Client: The target is a DNA-directed RNA polymerase subunit from rosids: MFLKAQFTWNVAIPAETLSVEEQALQKAIFIRLLHDFATKKATKDHGYFRAVTTLDKIGKGKVMRNTGELLFPVDFNAITFKVFKGEIIEGIVNKVLKLEVVLKCGPFENVFLSSQKMQDYKYIAGENLFFLSNKSSKIEKDEVVRCVVLGTKWAEADREFSMLVSMDGDRLGLVA

The starting design is a three-helix minibinder: DVDMVIEAQKNNAKLSKQFDPKEAKEIKKIADLVEKPLRGDIDFKEYKKAIEKVQEEAEKEMKK

Modelled complex:
Amino acid sequence: MFLKAQFTWNVAIPAETLSVEEQALQKAIFIRLLHDFATKKATKDHGYFRAVTTLDKIGKGKVMRNTGELLFPVDFNAITFKVFKGEIIEGIVNKVLKLEVVLKCGPFENVFLSSQKMQDYKYIAGENLFFLSNKSSKIEKDEVVRCVVLGTKWAEADREFSMLVSMDGDRLGLVA
Amino acid sequence: DVDMVIEAQKNNAKLSKQFDPKEAKEIKKIADLVEKPLRGDIDFKEYKKAIEKVQEEAEKEMKK
Repeated sequence: MFLKAQFTWNVAIPAETLSVEEQALQKAIFIRLLHDFATKKATKDHGYFRAVTTLDKIGKGKVMRNTGELLFPVDFNAITFKVFKGEIIEGIVNKVLKLEVVLKCGPFENVFLSSQKMQDYKYIAGENLFFLSNKSSKIEKDEVVRCVVLGTKWAEADREFSMLVSMDGDRLGLVA
Repeated sequence: DVDMVIEAQKNNAKLSKQFDPKEAKEIKKIADLVEKPLRGDIDFKEYKKAIEKVQEEAEKEMKK
């Protein structure tokens, strides 16, 4: 689900940037903010960062004691994306394993579909790995599967979410 | 560096389309607008007004 939230981040700028005009300083701060926004990727509370919308305020820079950098407190608004239990998603099969399928869903790369949540499918080991249904449908790499979210988990070290999903239920499963 | 940041925002719009086409459209419009002040095509006052207009249009679309 898409969220809109307000943030205050400290943006680090080289001190030499103060010698430029106000418009060029604002541009430098905005470029660094956008870089930090892309690099930070996600937080536990807001999910994955999607877009910076508006800058509300650029505060006074403070000199960092041990470097030649300035920290500017920047108030801004952003669009984020977080997934919640019970939501319906469509994932693309990235990897097929004996007990599970790993899906990708937009920014989410750790989407796990257990074989126990794949009613009427059985794992087929061979040169190509897939799950096969009673009706000869295949779930294999690059297929699209509609799932319900059972739960999510935040991994602080990786700054990313993982999620457990199920394809058991009406209007779930392989999307042709 | 500017090109890298702009590409990240455009990629975010592409990845968002799968979940909500209306929100992805908003994110794409924002990504296209962000390029302009970074390249010097508009100033930040003009940028702020343009973003506010995009957000107003998106809010009206969400109510339909």

What is the site like?

Consultant: It spans a target helix carrying Lys27, Phe30, Ile31 and Leu34, strands bearing Phe2, Arg50, Thr53 and Phe81, and a loop around Gly106. No binding was measured; every structure and outcome here is a computed prediction.

Client: The first candidate is Phe19Trp + Leu38Gln. Binder Phe19 touches target Phe2, Phe81 and the Gly106 loop; binder Leu38 touches target Lys27, Phe30 and Ile31. True or false: predicted binding matches the starting design's?

Consultant: False; it is far worse, with no reliable pose. Crowding by tryptophan or glutamine's polarity on a greasy patch could be responsible.

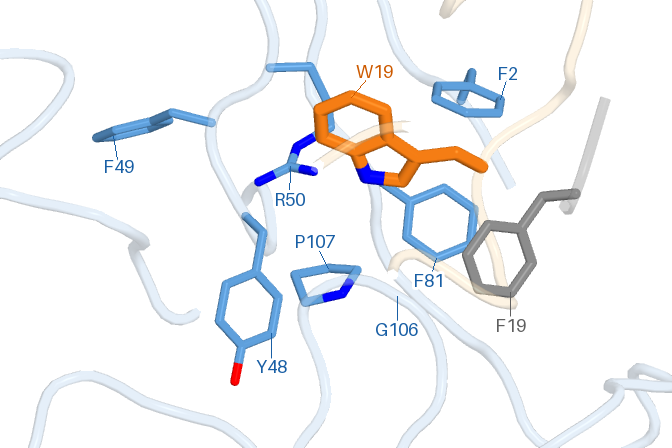
Phe19Trp overlaid on the earlier pose near target Phe2, Phe81 and Pro107, with the old side chain gray, the new orange and target residues blue. Only one of the repeated predictions is pictured each time, with dashes for its possible hydrogen bonds; a bond that most other predictions lack is treated as absent in the text.

Client: In Glu26Val + Ile51Lys, the original glutamate pairs with target Lys4 and the isoleucine rests on target Thr53 and Thr54. Is predicted binding worse than the running best's?

Consultant: Yes, far worse, and the placement is uncertain. Valine cannot form the salt bridge, and lysine puts charge at a packing position; either may matter.

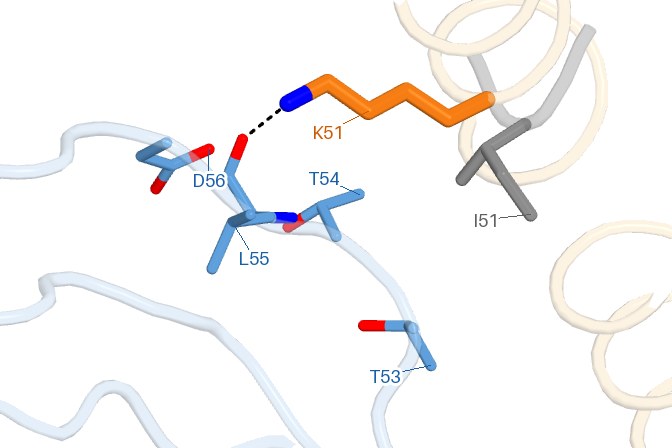
Ile51Lys near target Thr53, Thr54 and Leu55.

Client: Binder Tyr47 touches target Phe30 and hydrogen-bonds to the target's Thr53 backbone. How does Tyr47Phe affect the modelled bound state?

Consultant: It is destabilised. The ring still meets Phe30, but the hydrogen bond is gone, so the hydroxyl may help an aromatic ring suit this spot.

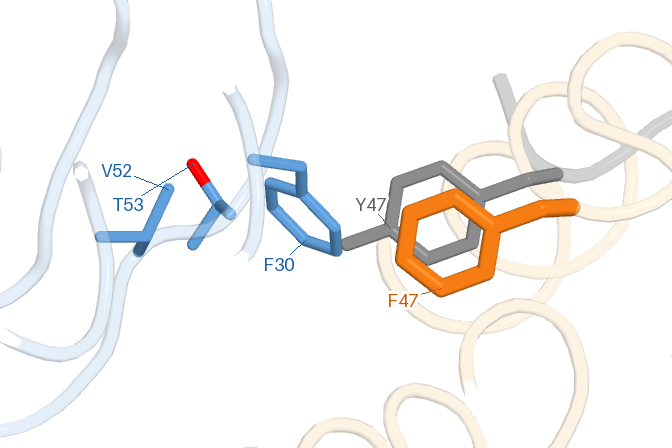
Tyr47Phe beside target Phe30, Val52 and Thr53.

Client: Val34Tyr + Leu38Gln changes binder residues that both lie against target Phe30. Might poorer binding be expected?

Consultant: Yes, much poorer, with no dependable pose. Leu38Gln appears again, but never alone, so tyrosine's bulk is also a possible cause.

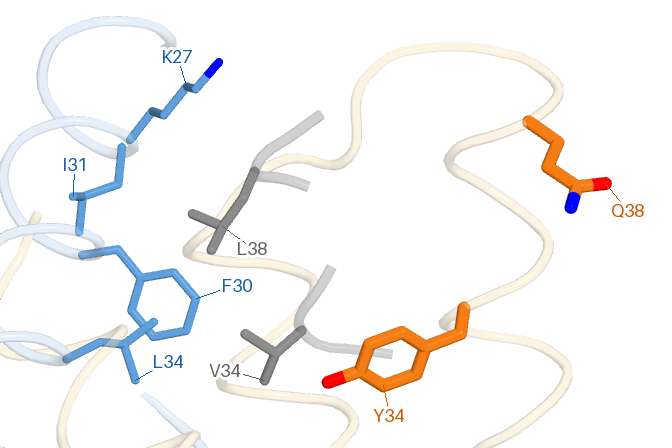
Val34Tyr + Leu38Gln overlaid on the earlier pose near target Lys27, Phe30, Ile31 and Leu34.

Client: Binder Phe19 and Ile27 both contact target Phe2, and Ile27 also meets target Ile79. Would Phe19Gly + Ile27Gln be predicted to bind less well?

Consultant: Yes, far less well; the model cannot place it with confidence. Together the substitutions probably strip too much hydrophobic surface from this end.

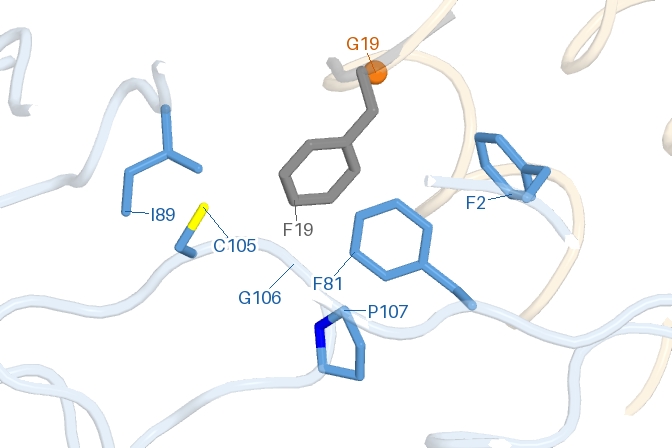
Phe19Gly overlaid on the earlier pose near target Phe2, Phe81 and Pro107.

Client: Binder Asn12, in the first helix, hydrogen-bonds to the side chain and backbone of target Arg50. Describe the change in predicted affinity with Asn12Leu.

Consultant: It falls steeply, and no trustworthy pose emerges. Leucine cannot make those bonds and apparently offers too little in exchange.

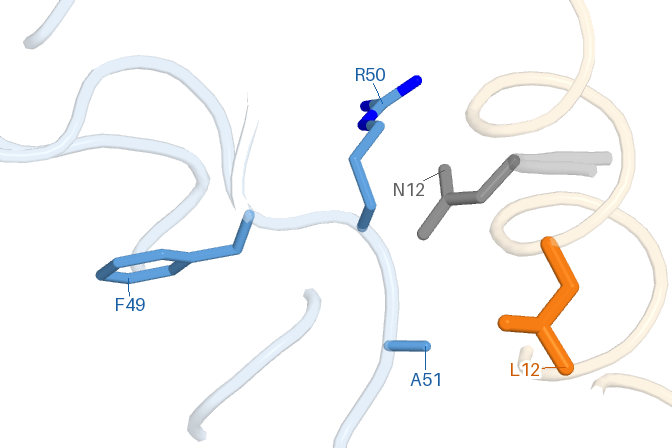
Asn12Leu overlaid on the earlier pose near target Phe49, Arg50 and Ala51.

Client: Take Ala8Gly + Phe44Tyr. Binder Ala8 grazes target Ala38, while Phe44 lies against target Gln26, Lys27 and Phe30. True or false: predicted binding equals the running best's?

Consultant: False; it is worse. Tyr44 keeps only Gln26, and Gly8 has no steady contact. Small gains elsewhere evidently don't offset the lost packing or glycine's tendency to loosen helices.

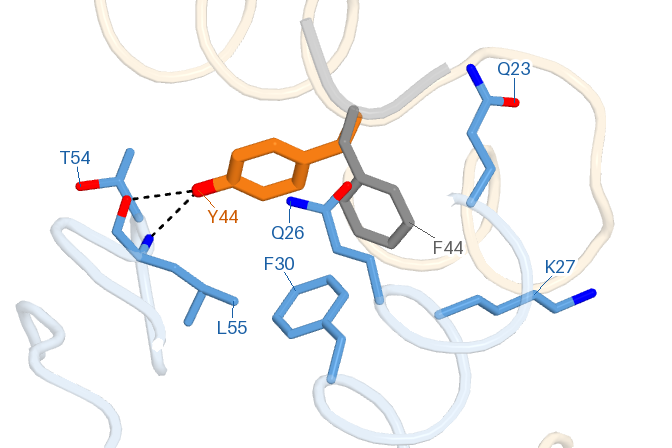
Phe44Tyr near target Gln26, Lys27 and Phe30.

Client: Tyr47Lys replaces the binder ring that meets target Phe30 and Thr53. Is predicted binding worse?

Consultant: Yes, far worse, without a convincing pose. A charged side chain probably sits badly against Phe30.

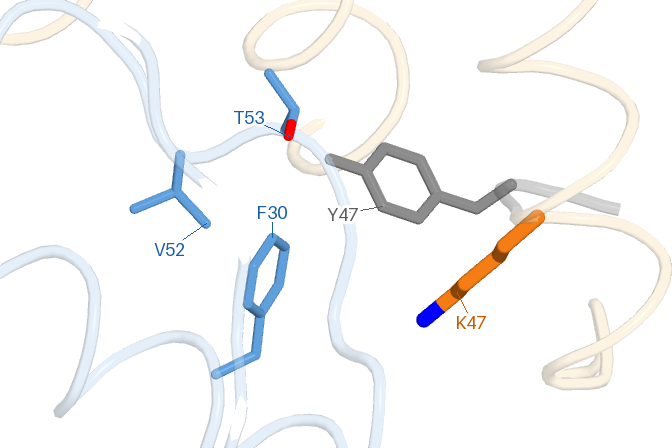
Tyr47Lys overlaid on the earlier pose near target Phe30, Val52 and Thr53.

Client: Binder Leu15, in the first helix, touches target Gly106. What does Leu15Glu do to the modelled bound state?

Consultant: It is stabilised, and this becomes the running best. Glutamate keeps Gly106, reaches target Pro107 and forms a salt bridge with target Arg50. Matching that positive charge likely explains the gain.

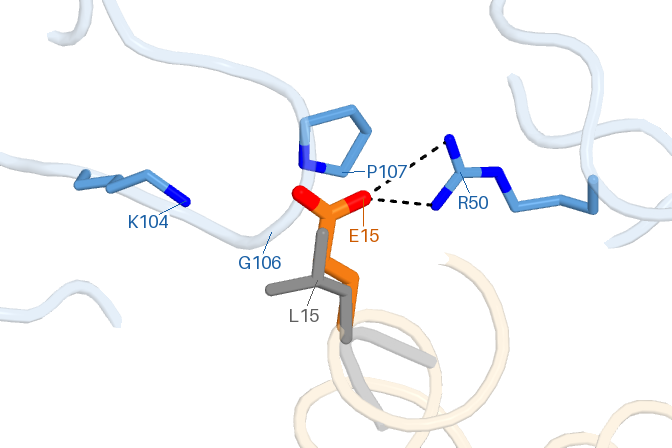
Leu15Glu among target Arg50, Lys104, Gly106 and Pro107.

Client: For Val2Ile + Pro37Asn, binder Val2 contacts target Ile31, and Pro37 only brushes target Lys27 and Phe30. Might poorer binding be expected?

Consultant: No; predicted binding improves, and both substitutions carry forward. Ile2 stays on Ile31, Asn37 makes a backbone hydrogen bond to Lys27, and binder Asn12 gains one to target Phe49's backbone. Fuller packing or proline's removal could help; the effects can't be separated.

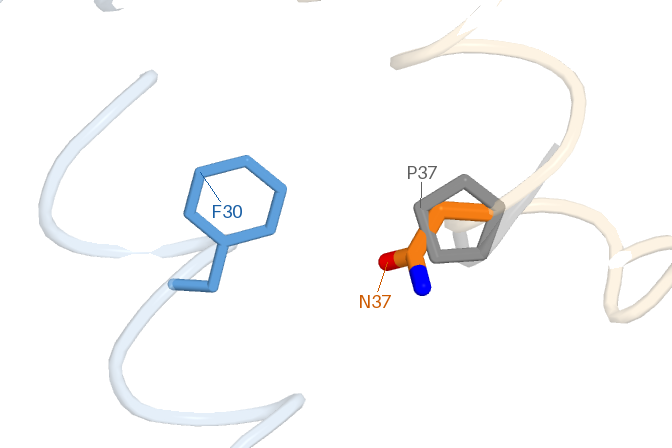
Pro37Asn near target Phe30.

Client: Binder Glu15 pairs with target Arg50, and Phe44 lies along the target helix. Would Glu15Phe + Phe44Val be predicted to bind less well?

Consultant: Yes, far less well. Phe15 keeps only target Gly106, Val44 makes no lasting contact, and binder Asn37 loses its hydrogen bond. Both the missing salt bridge and the missing ring plausibly contribute.

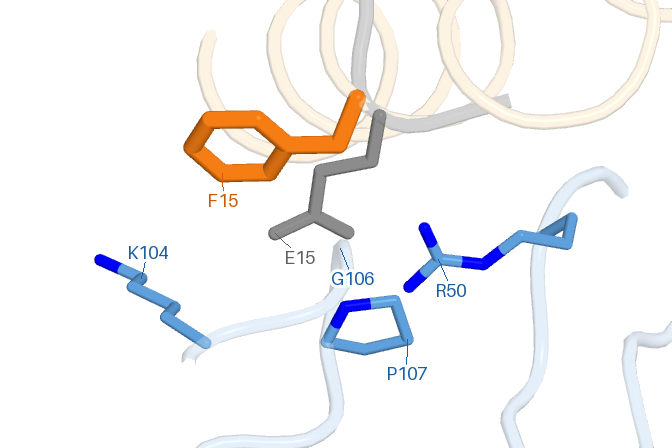
Glu15Phe near target Arg50, Lys104 and Gly106.

Client: Binder Ile30, in the second helix, skims target Ala51, Val52, Thr53 and Ile79. How does predicted affinity change with Ile30Trp?

Consultant: It holds about steady, so isoleucine stays. Tryptophan settles on target Thr53 and Thr54, while binder Ile51 trades Thr53 for target Leu55. The bulk seems mainly to redistribute contacts.

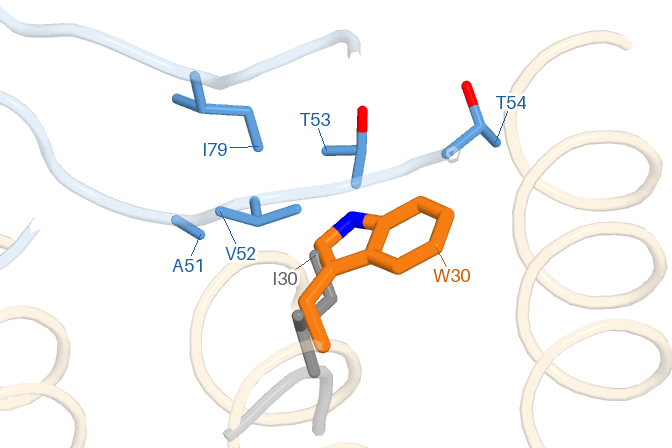
Ile30Trp near target Thr53, Thr54 and Ile79.

Client: Binder Ser16 touches target Phe2. True or false: Ser16Asp and the running best have about equal predicted binding?

Consultant: True, so it isn't kept. Aspartate retains Phe2 and pairs with target Arg50, and binder Glu15 picks up target Lys104. Lost contacts at binder Ile27 and Asn37 may cancel those gains.

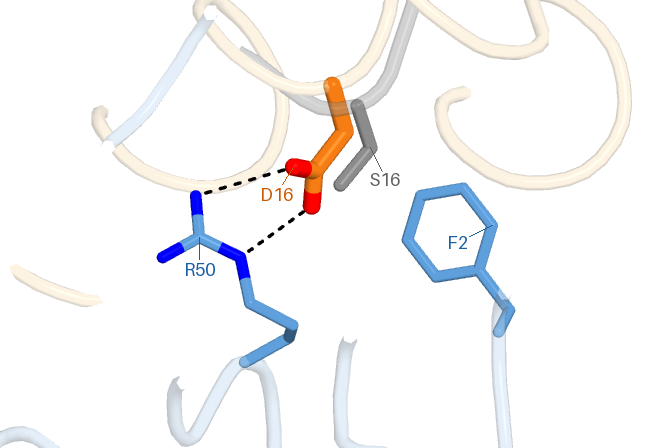
Ser16Asp with target Phe2 and Arg50.

Client: Binder Asn12 now hydrogen-bonds to target Phe49 and Arg50. Is Asn12Trp predicted to bind worse?

Consultant: No, about equally, and asparagine stays. Tryptophan spreads over target Phe37, Ala38, Phe49 and Arg50. Its broad ring may repay the lost hydrogen bonds where the smaller leucine could not.

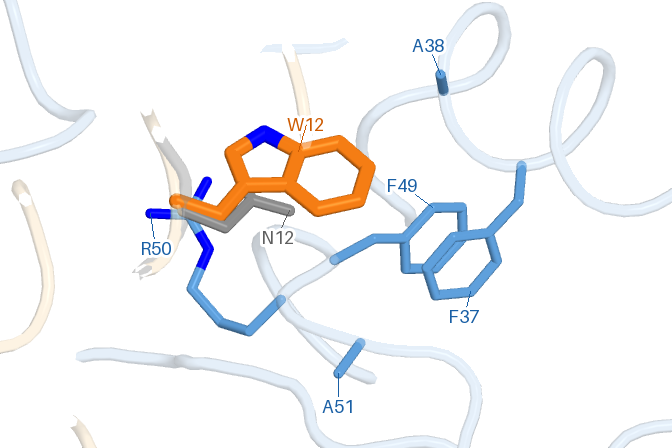
Asn12Trp near target Phe37, Ala38, Phe49 and Arg50.

Client: Binder Tyr47 still meets target Phe30 and the Thr53 backbone. How would you characterise Tyr47Leu's effect on the modelled bound state?

Consultant: It is essentially unaltered, and tyrosine stays. Leucine touches Phe30 without the hydrogen bond, so that bond isn't indispensable. The contacts don't explain why phenylalanine fared worse, though that was in an earlier design.

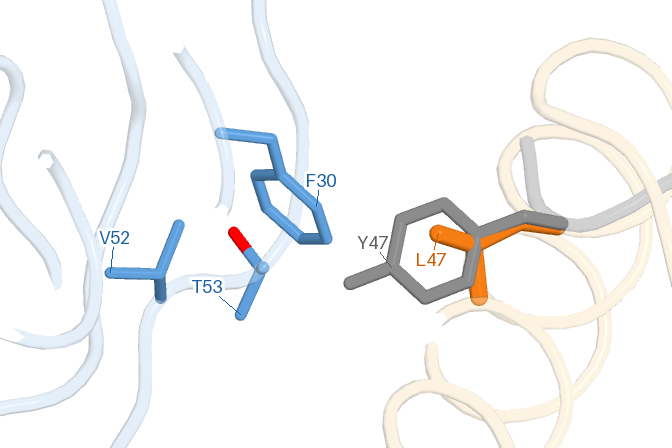
Tyr47Leu beside target Phe30, Val52 and Thr53.

Client: Asn12Leu + Glu15Leu replaces binder residues that both engage target Arg50. Might poorer binding be expected?

Consultant: Yes, far poorer, with no credible pose. Neither leucine can satisfy arginine's polar groups, and Asn12Leu alone was already damaging.

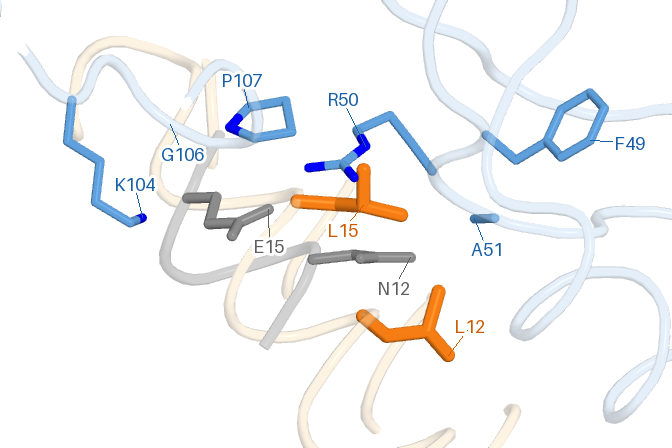
Asn12Leu + Glu15Leu overlaid on the earlier pose near target Arg50, Lys104 and Gly106.

Client: Binder Asp20, in a loop, touches target Phe2, while Val34 now only grazes target Phe30 and Leu34. Would Asp20His + Val34Met be predicted to bind less well?

Consultant: No, better; it becomes the running best. His20 contacts both Phe2 and target Phe81, and Met34 nestles against Phe30 and Leu34. Either may improve packing, apparently outweighing losses along the binder's first helix and Glu15's approach to the like-charged target Glu109.

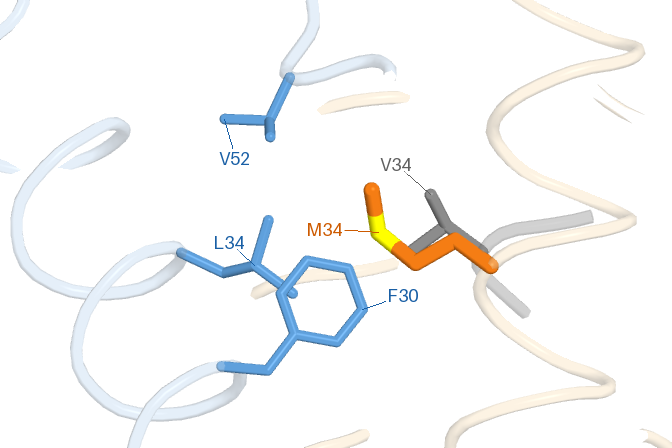
Val34Met near target Phe30, Leu34 and Val52.

Client: Which design is best overall?

Consultant: The one carrying Val2Ile + Leu15Glu + Asp20His + Val34Met + Pro37Asn, with a confidently modelled interface and far better predicted binding than the start: DIDMVIEAQKNNAKESKQFHPKEAKEIKKIADLMEKNLRGDIDFKEYKKAIEKVQEEAEKEMKK

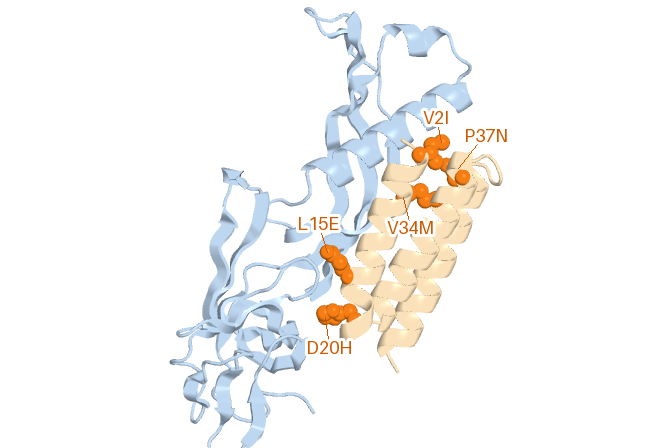
The final complex, target pale blue and binder pale orange, with side chains that differ from the start as orange spheres.

Client: What does this target want from a binder?

Consultant: The predictions favor an acid at binder position 15, facing target Arg50 and Lys104, and hydrogen-bonding asparagine at 12, where tryptophan does about as well. Around target Phe30, they favor hydrophobic packing from binder Met34, Leu38, Phe44 and tyrosine or leucine at 47.

On the target's strands, the favored design puts His20 against Phe2 and Phe81, Phe19 shifted toward Ile92 and Val144, Glu26 beside Lys4, Ile27 on Ile79 and Ile51 on Thr53. Apart from positions 12, 15 and 47, these preferences rest on paired substitutions, so they are less certain.

Avoid leucine at 12 and lysine or phenylalanine at 47, and be wary of making the hydrophobic anchors smaller or polar. Extra bulk at 30 or another acid at 16 brings no predicted gain.